The target is the catalytic subunit of molybdopterin synthase from Cellvibrionales.

Target sequence: MSKEYGLLRQSSKGVGAVVTFIGLVRDLEKDSELRHLFIQHYPKMTEKLIRQTVDESFERWTLKCVSVIHRVGKLMPSDQIVFIGVSAPHRADAFFAGQFIMDFIKTRATLWKRVHYTNRSEWVREKVSDTLAADRWRFTNE

Starting minibinder: HPRKLTPQEVVAELLRIRDELREEFRRAGLADNPDLFMRTLRERNEALMEKYDAKYQFRITVRRTADGELEAAIEPDPVPAQ

The predicted pose of the binder on its target:
Amino acid sequence: MSKEYGLLRQSSKGVGAVVTFIGLVRDLEKDSELRHLFIQHYPKMTEKLIRQTVDESFERWTLKCVSVIHRVGKLMPSDQIVFIGVSAPHRADAFFAGQFIMDFIKTRATLWKRVHYTNRSEWVREKVSDTLAADRWRFTNE
Amino acid sequence: HPRKLTPQEVVAELLRIRDELREEFRRAGLADNPDLFMRTLRERNEALMEKYDAKYQFRITVRRTADGELEAAIEPDPVPAQ
Repeated sequence: MSKEYGLLRQSSKGVGAVVTFIGLVRDLEKDSELRHLFIQHYPKMTEKLIRQTVDESFERWTLKCVSVIHRVGKLMPSDQIVFIGVSAPHRADAFFAGQFIMDFIKTRATLWKRVHYTNRSEWVREKVSDTLAADRWRFTNE
Repeated sequence: HPRKLTPQEVVAELLRIRDELREEFRRAGLADNPDLFMRTLRERNEALMEKYDAKYQFRITVRRTADGELEAAIEPDPVPAQ
């Protein structure tokens, strides 16, 4: 965390805001049977798509630095899944870019989650709310 | 018993499976079927992980600055003990 914050501040001339998001493997009481989460990526494609989204965020907003770290493979409850950091001169740009990147990652970054419980496992289905959130960005450049 | 693969070997094997599946789909006339391709790829990658009892954690890092400096990599997370 503090290392990634320091990197976001490395281009600190003109930074007025830093926005960070951290996604975690939830450890809920209702999901007490959860043993681990497995995140599958598409080799080379996932990396490329995240890169393209970061590049697009620089086209859409005035940003100083963007850092995205996404873990893949086996993750335990409470493990960090994703970090998104954005530094920008103004807070609106930082928040918009952070949300834009997160919405993309949840829907179109070719990342899939399989939850493993004590007695069963299942792939997490994409939520309609996440798809709707991501779709709003498709036309903001009109 | 298959030996435990290094993190680099696992990444290479995942790429090999992807490329092999692309060719299978091409030969079968399924190249325009991305959803089926992705489901099949997930199944084969899962089978790889089960076969080798791999406990791999990797991170994808993408970092860019306004100056155009860019880093994009996949690496072990945490760095495996030697």

Every structure and every effect on binding described here is predicted by computation, not measured.

Round 1 makes the binder changes R18->Y, L41->D and R64->Y. R18 and L41, on the first and second helices, rest against target Y42, and R18 also reaches target P43 and K44. R64, on the first strand, forms a salt bridge with target D55 and lies against target F58. Predicted binding is reduced, and the starting design remains the baseline. The variant cannot be placed reliably. Putting a charge against the aromatic ring or removing the salt bridge could each be costly.

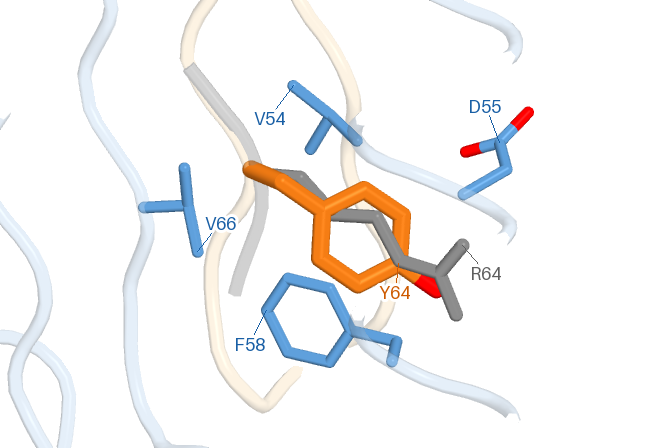
R64->Y with target V54, D55, F58 and V66; close-ups show the old side chain in gray, the new one in orange and the target in blue. Dashes in these pictures mark polar contacts in a single prediction; some don't hold up in repeat predictions, and the text doesn't count them.

Round 2 tries T40->I, N45->F and T65->R. On the binder's second helix, T40 has no lasting contact and N45 touches target Q40, while T65 on the first strand only grazes the target. Predicted affinity rises, making this the baseline. F45 spans target Q40 and P43, R65 hydrogen-bonds to the backbone of target Q10, and I40 stays out of the interface. The ring's broader surface and the arginine's reach may both help, though neither is tested alone.

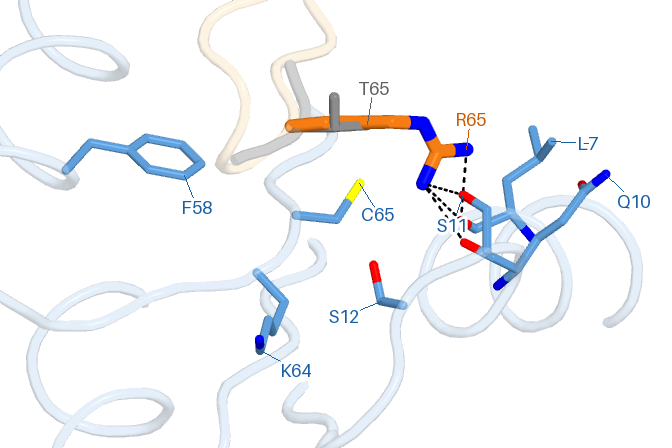
T65->R near target L7, Q10, S11, F58, K64 and C65.

Round 3 combines V11->W and L14->I on the first helix with F58->L on the first strand. V11 skims target H41 and P43, L14 contacts target Q40 and P43, and binder F58 lies against target H41 and V72. The variant is predicted to bind worse and is dropped. W11 gains target P43 and K44, but I14 moves to target Y42, and L58 keeps only its backbone bond to target V72. Binder L15 also loses target P43, so the bulky tryptophan may displace its neighbors.

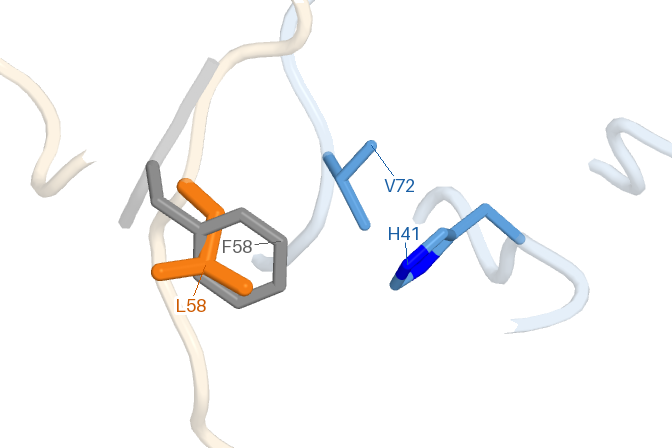
F58->L beside target H41 and V72.

In round 4 the changes are R22->Y, Y56->Q and R59->F. R22, on the first helix, contacts target W137. On the first strand, Y56 touches target F38 and G73 and hydrogen-bonds to target Q40, while R59 lies along target I69 and the like-charged R71. This design comes out far behind in the prediction, with no dependable pose, and is discarded. Losing the Y56 ring might outweigh any relief from repulsion, but the cause is unresolved.

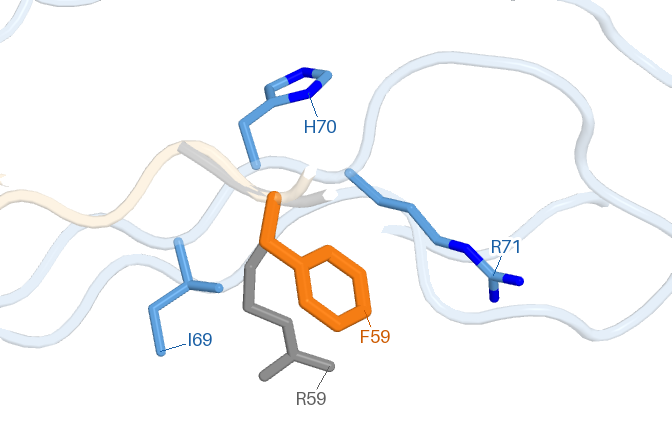
R59->F with target I69, H70 and R71.

Round 5 brings E46->R on the second helix and D77->E on the second strand. E46 touches target W123 and forms a salt bridge with target R114, and D77 forms one with target R71. Predicted binding is improved, and both changes join the baseline. E77 keeps its bridge. R46 sits close to the positive target R114, yet adds contact with target F38, while binder E43 takes over the salt bridge and binder F45 reaches target W112. The added packing and the replacement bridge plausibly offset the repulsion.

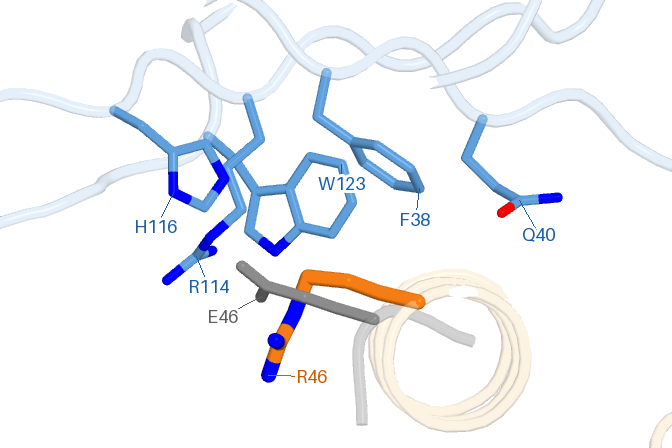
E46->R among target F38, Q40, R114, H116 and W123.

Round 6 tests R18->A and L48->F. R18 now touches just target Y42, and L48, on the second helix, has no regular partner on the target. The result is a better predicted binder and becomes the baseline. A18 still meets target Y42, binder R22 now hydrogen-bonds to that tyrosine, and binder V11 and M38 gain target P43 and T110, although the E43 salt bridge disappears. A small residue at 18 may let the helices settle closer. F48 stays off the target, so any effect it has is probably indirect.

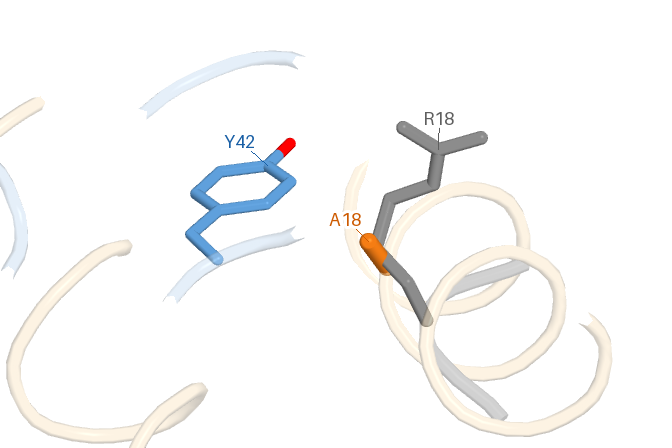
R18->A next to target Y42.

Round 7 alters two binder loop residues, D53->K and A81->P, neither of which holds a contact with the target. The pair comes out ahead in the prediction and is carried forward. K53 still has no partner and P81 only brushes target K74, so the contacts do not explain the gain.

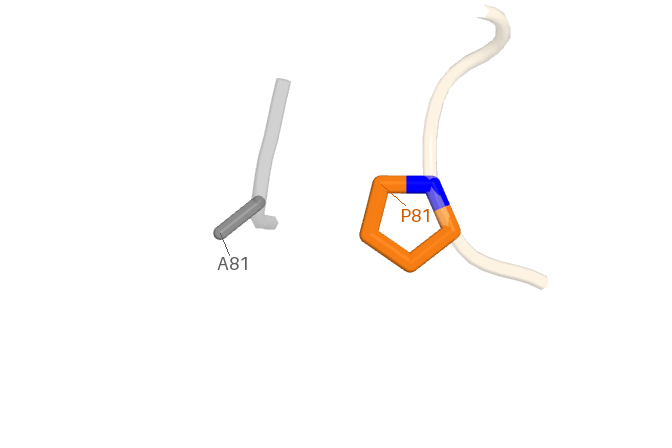
A81->P, with the old binder laid onto the new pose and no target residue near enough to draw.

Round 8 pairs L14->F with Q57->M. L14 rests on target P43, and Q57, on the first strand, touches target G73 and hydrogen-bonds to the backbone of target K74. Predicted affinity falls, so the baseline stands. F14 finds no stable contact, M57 only skims the target, and binder F45 loses target Y42 and P43. Methionine cannot replace glutamine's hydrogen bond, and phenylalanine may fit poorly where leucine sat.

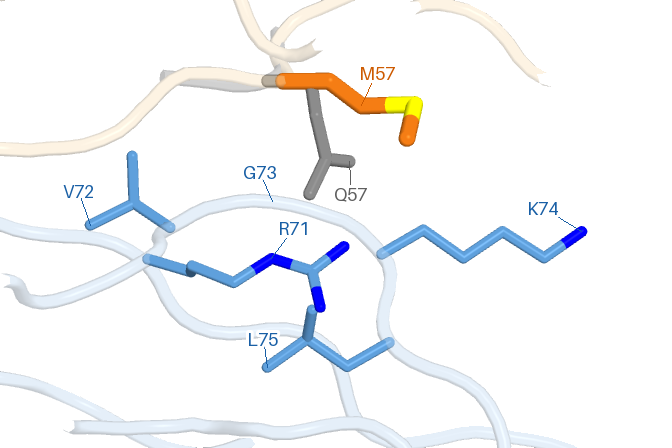
Q57->M with target R71, V72, G73, K74 and L75.

Round 9 makes a single change, F58->T. In this baseline, binder F58 holds the target through a backbone hydrogen bond to V72. Predicted binding is essentially unchanged, and the phenylalanine stays. T58 preserves that bond and adds side-chain contact with target V72. In this pose the position seems to need mainly a strand backbone, which threonine supplies well.

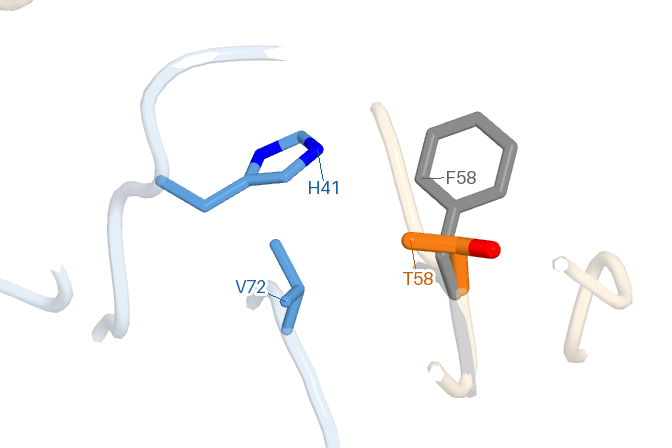
F58->T beside target H41 and V72.

Round 10 tries E43->Y alone. E43, on the second helix, lies against target W123 and hydrogen-bonds to it. The variant is predicted to bind better and takes over as the baseline. Y43 itself has no steady contact, but the binder shifts. Its F37 meets target W137, its R42 forms a salt bridge with target E126, and its R46 regains target F38, while Q57 gives up its bond to target K74. The benefit seems to come from the new placement, though the contacts do not show why tyrosine prompts it.

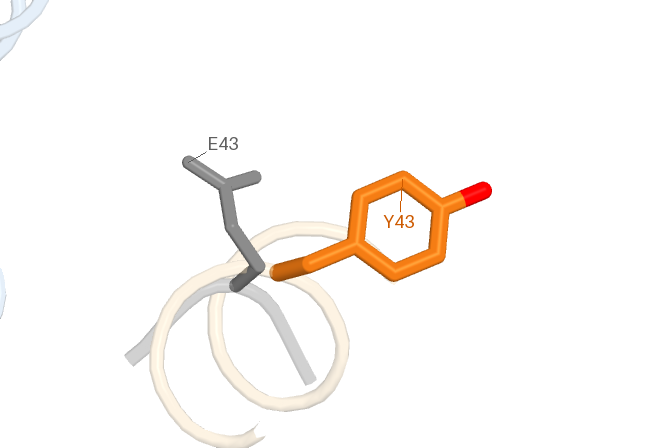
E43->Y, with the old binder laid onto the new pose and no target residue within drawing range.

Round 11 introduces F37->W and I74->L. F37, on the second helix, rests on target W137, and I74, on the second strand, lies against target E47 and R51. Predicted binding is sharply reduced, and neither change is kept. The binder shifts again, with W37 on target Y42 and L74 scarcely reaching target H41 and E47. Some earlier contacts return, but the salt bridge to target E126 is lost. Even these conservative swaps change shape, perhaps enough to undo the previous placement.

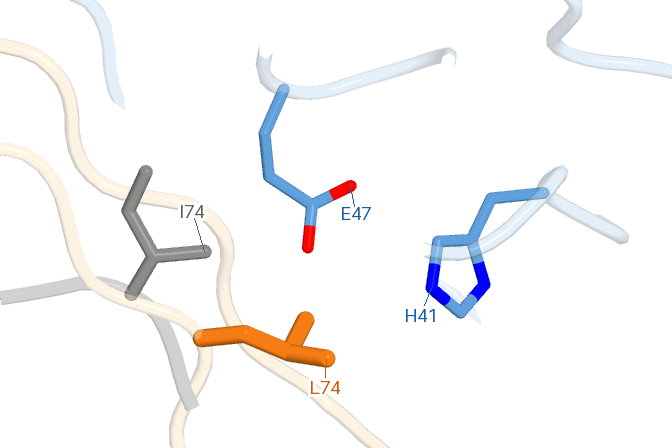
I74->L near target H41 and E47, with the old binder laid onto the new pose.

Round 12 consists of L14->V and A31->Q. L14 sits on target P43, and A31, in a loop, grazes target W137. This is a far poorer predicted binder, lacking any trustworthy pose, and it is set aside. Valine is shorter than leucine and less suited to a helix, while glutamine might crowd the tryptophan. Either could be responsible.

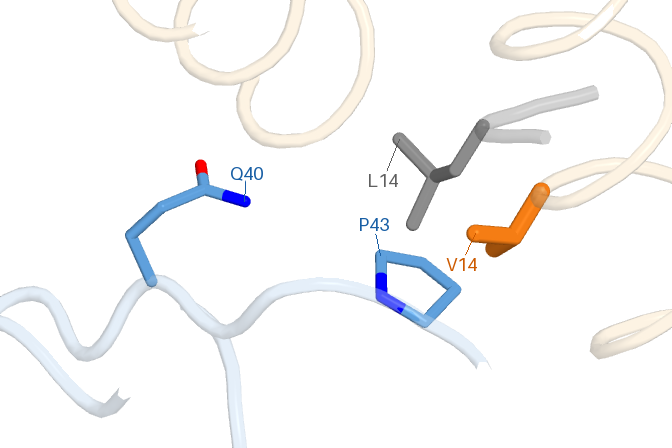
L14->V with target Q40 and P43.

Round 13 changes the second helix with D35->Y and R46->I. D35 has no persistent contact, whereas R46 stretches across target F38, R114 and W123. Predicted affinity falls steeply, leaving the baseline in place. No clear binding arrangement emerges. A short, branched isoleucine may fail to cover this patch, though the new tyrosine could also be at fault.

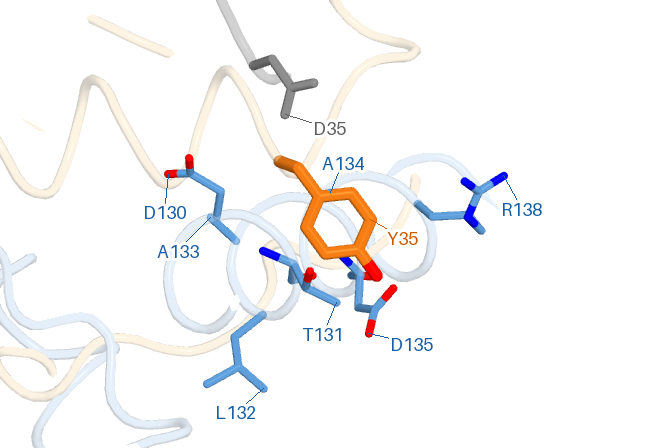
D35->Y near target residues D130 to D135 and R138, with the variant laid onto the earlier pose.

Round 14 applies R22->Y and I60->Y. R22 hydrogen-bonds to target Y42. I60, on the first strand, nestles against target E47 and I50 and pairs with the backbone of target V68. The design lands far behind in the prediction and is not kept. It adopts a different pose, in which Y22 hardly meets target Y42 and Y60 contacts a broad patch including target H41, P43, T46 and V72, pairing with target H70 instead. The larger ring may force the strand out of register, and its extra contacts are no guarantee of a better fit overall.

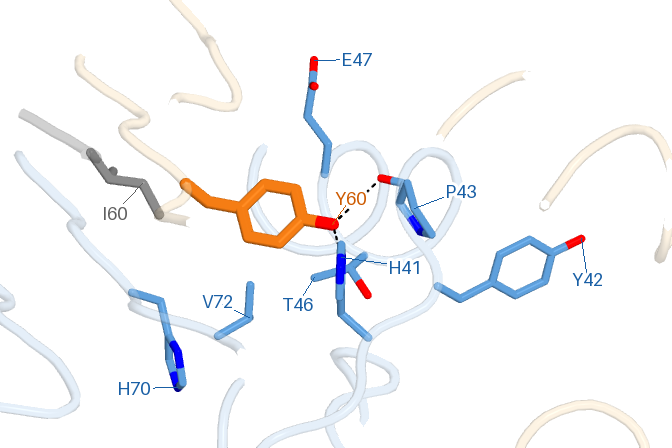
I60->Y among target H41, Y42, P43, T46, E47, H70 and V72, with the old binder laid onto the new pose.

Round 15 tests R46->E with E50->L, a turn further along the second helix. R46 covers target F38, R114 and W123, and E50 just reaches target H116. Predicted affinity stays about level, and the baseline is retained. E46 restores the salt bridge to target R114 and hydrogen-bonds to target H116, and L50 meets target F38. However, position 46 leaves target W123, and binder A18 and Y56 lose target Y42 and H41. Gains and losses appear to cancel, suggesting that charge alone does not decide what suits position 46.

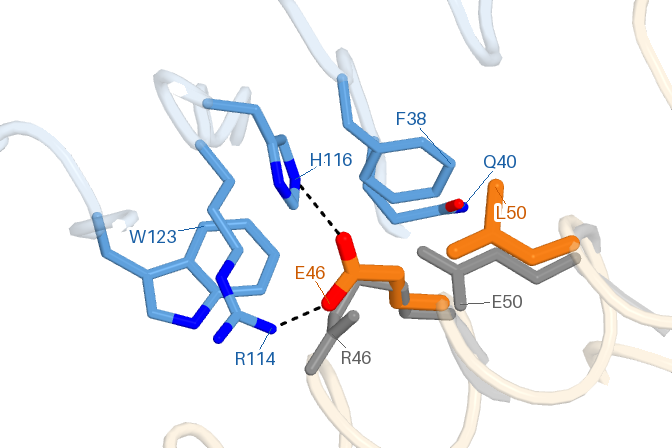
R46->E and E50->L with target F38, Q40, R114, H116 and W123.

Round 16 makes the changes F37->M and R42->Q on the second helix. F37 lies on target W137, and R42 runs along target W112 and W123 while forming a salt bridge with target E126. The variant is predicted to bind much worse and is dropped. Its position on the target is uncertain. Removing both an aromatic contact and a charge pair probably weakens the helix's hold, though their shares cannot be separated.

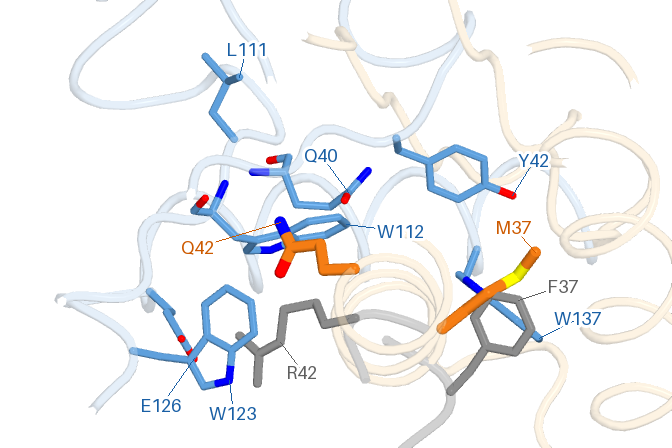
F37->M and R42->Q near target Y42, W112, W123, E126 and W137, with the variant laid onto the earlier pose.

The best design overall is the round 10 baseline, which carries R18->A, T40->I, E43->Y, N45->F, E46->R, L48->F, D53->K, T65->R, D77->E and A81->P. It is predicted to bind far better than the start, with a confidently modelled interface.

Final sequence: HPRKLTPQEVVAELLRIADELREEFRRAGLADNPDLFMRILRYRFRAFMEKYKAKYQFRITVRRRADGELEAAIEPEPVPPQ

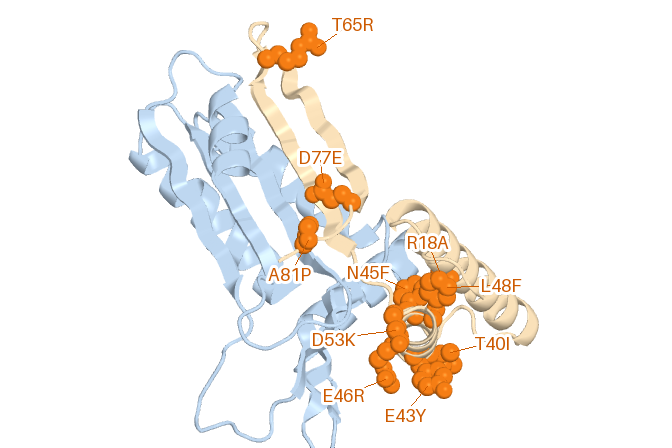
The final complex, with the target in pale blue, the binder in pale orange and side chains that differ from the start as orange spheres.

The predictions favor a binder that pairs a strand with the target's K64 to V72 backbone and lays helices over its exposed rings. Binder positions 56, 58, 60, 62 and 64 make the pairing, two residues out of step with the starting design. The favored strand has aromatic Y56 and F58 by target H41, and compact hydrophobic I60 and V62 by target I50 and V54, with I74 alongside on the second strand.

On the helices, the predictions favor leucine at 14 and aromatic F45 around target P43, and a small residue at 18 with hydrogen-bonding R22 and nonpolar M38 and L41 at target Y42. They also favor F37 on target W137, arginine at 42 for the tryptophans and target E126, and a long charged side chain of either sign at 46. Y43 helps without a steady contact of its own.

Changes to avoid, on the evidence of combined rounds only, are replacing L14, F37 or R42, putting tyrosine at 22 or 60, burying a charge at 41, and using a short branched residue at 46.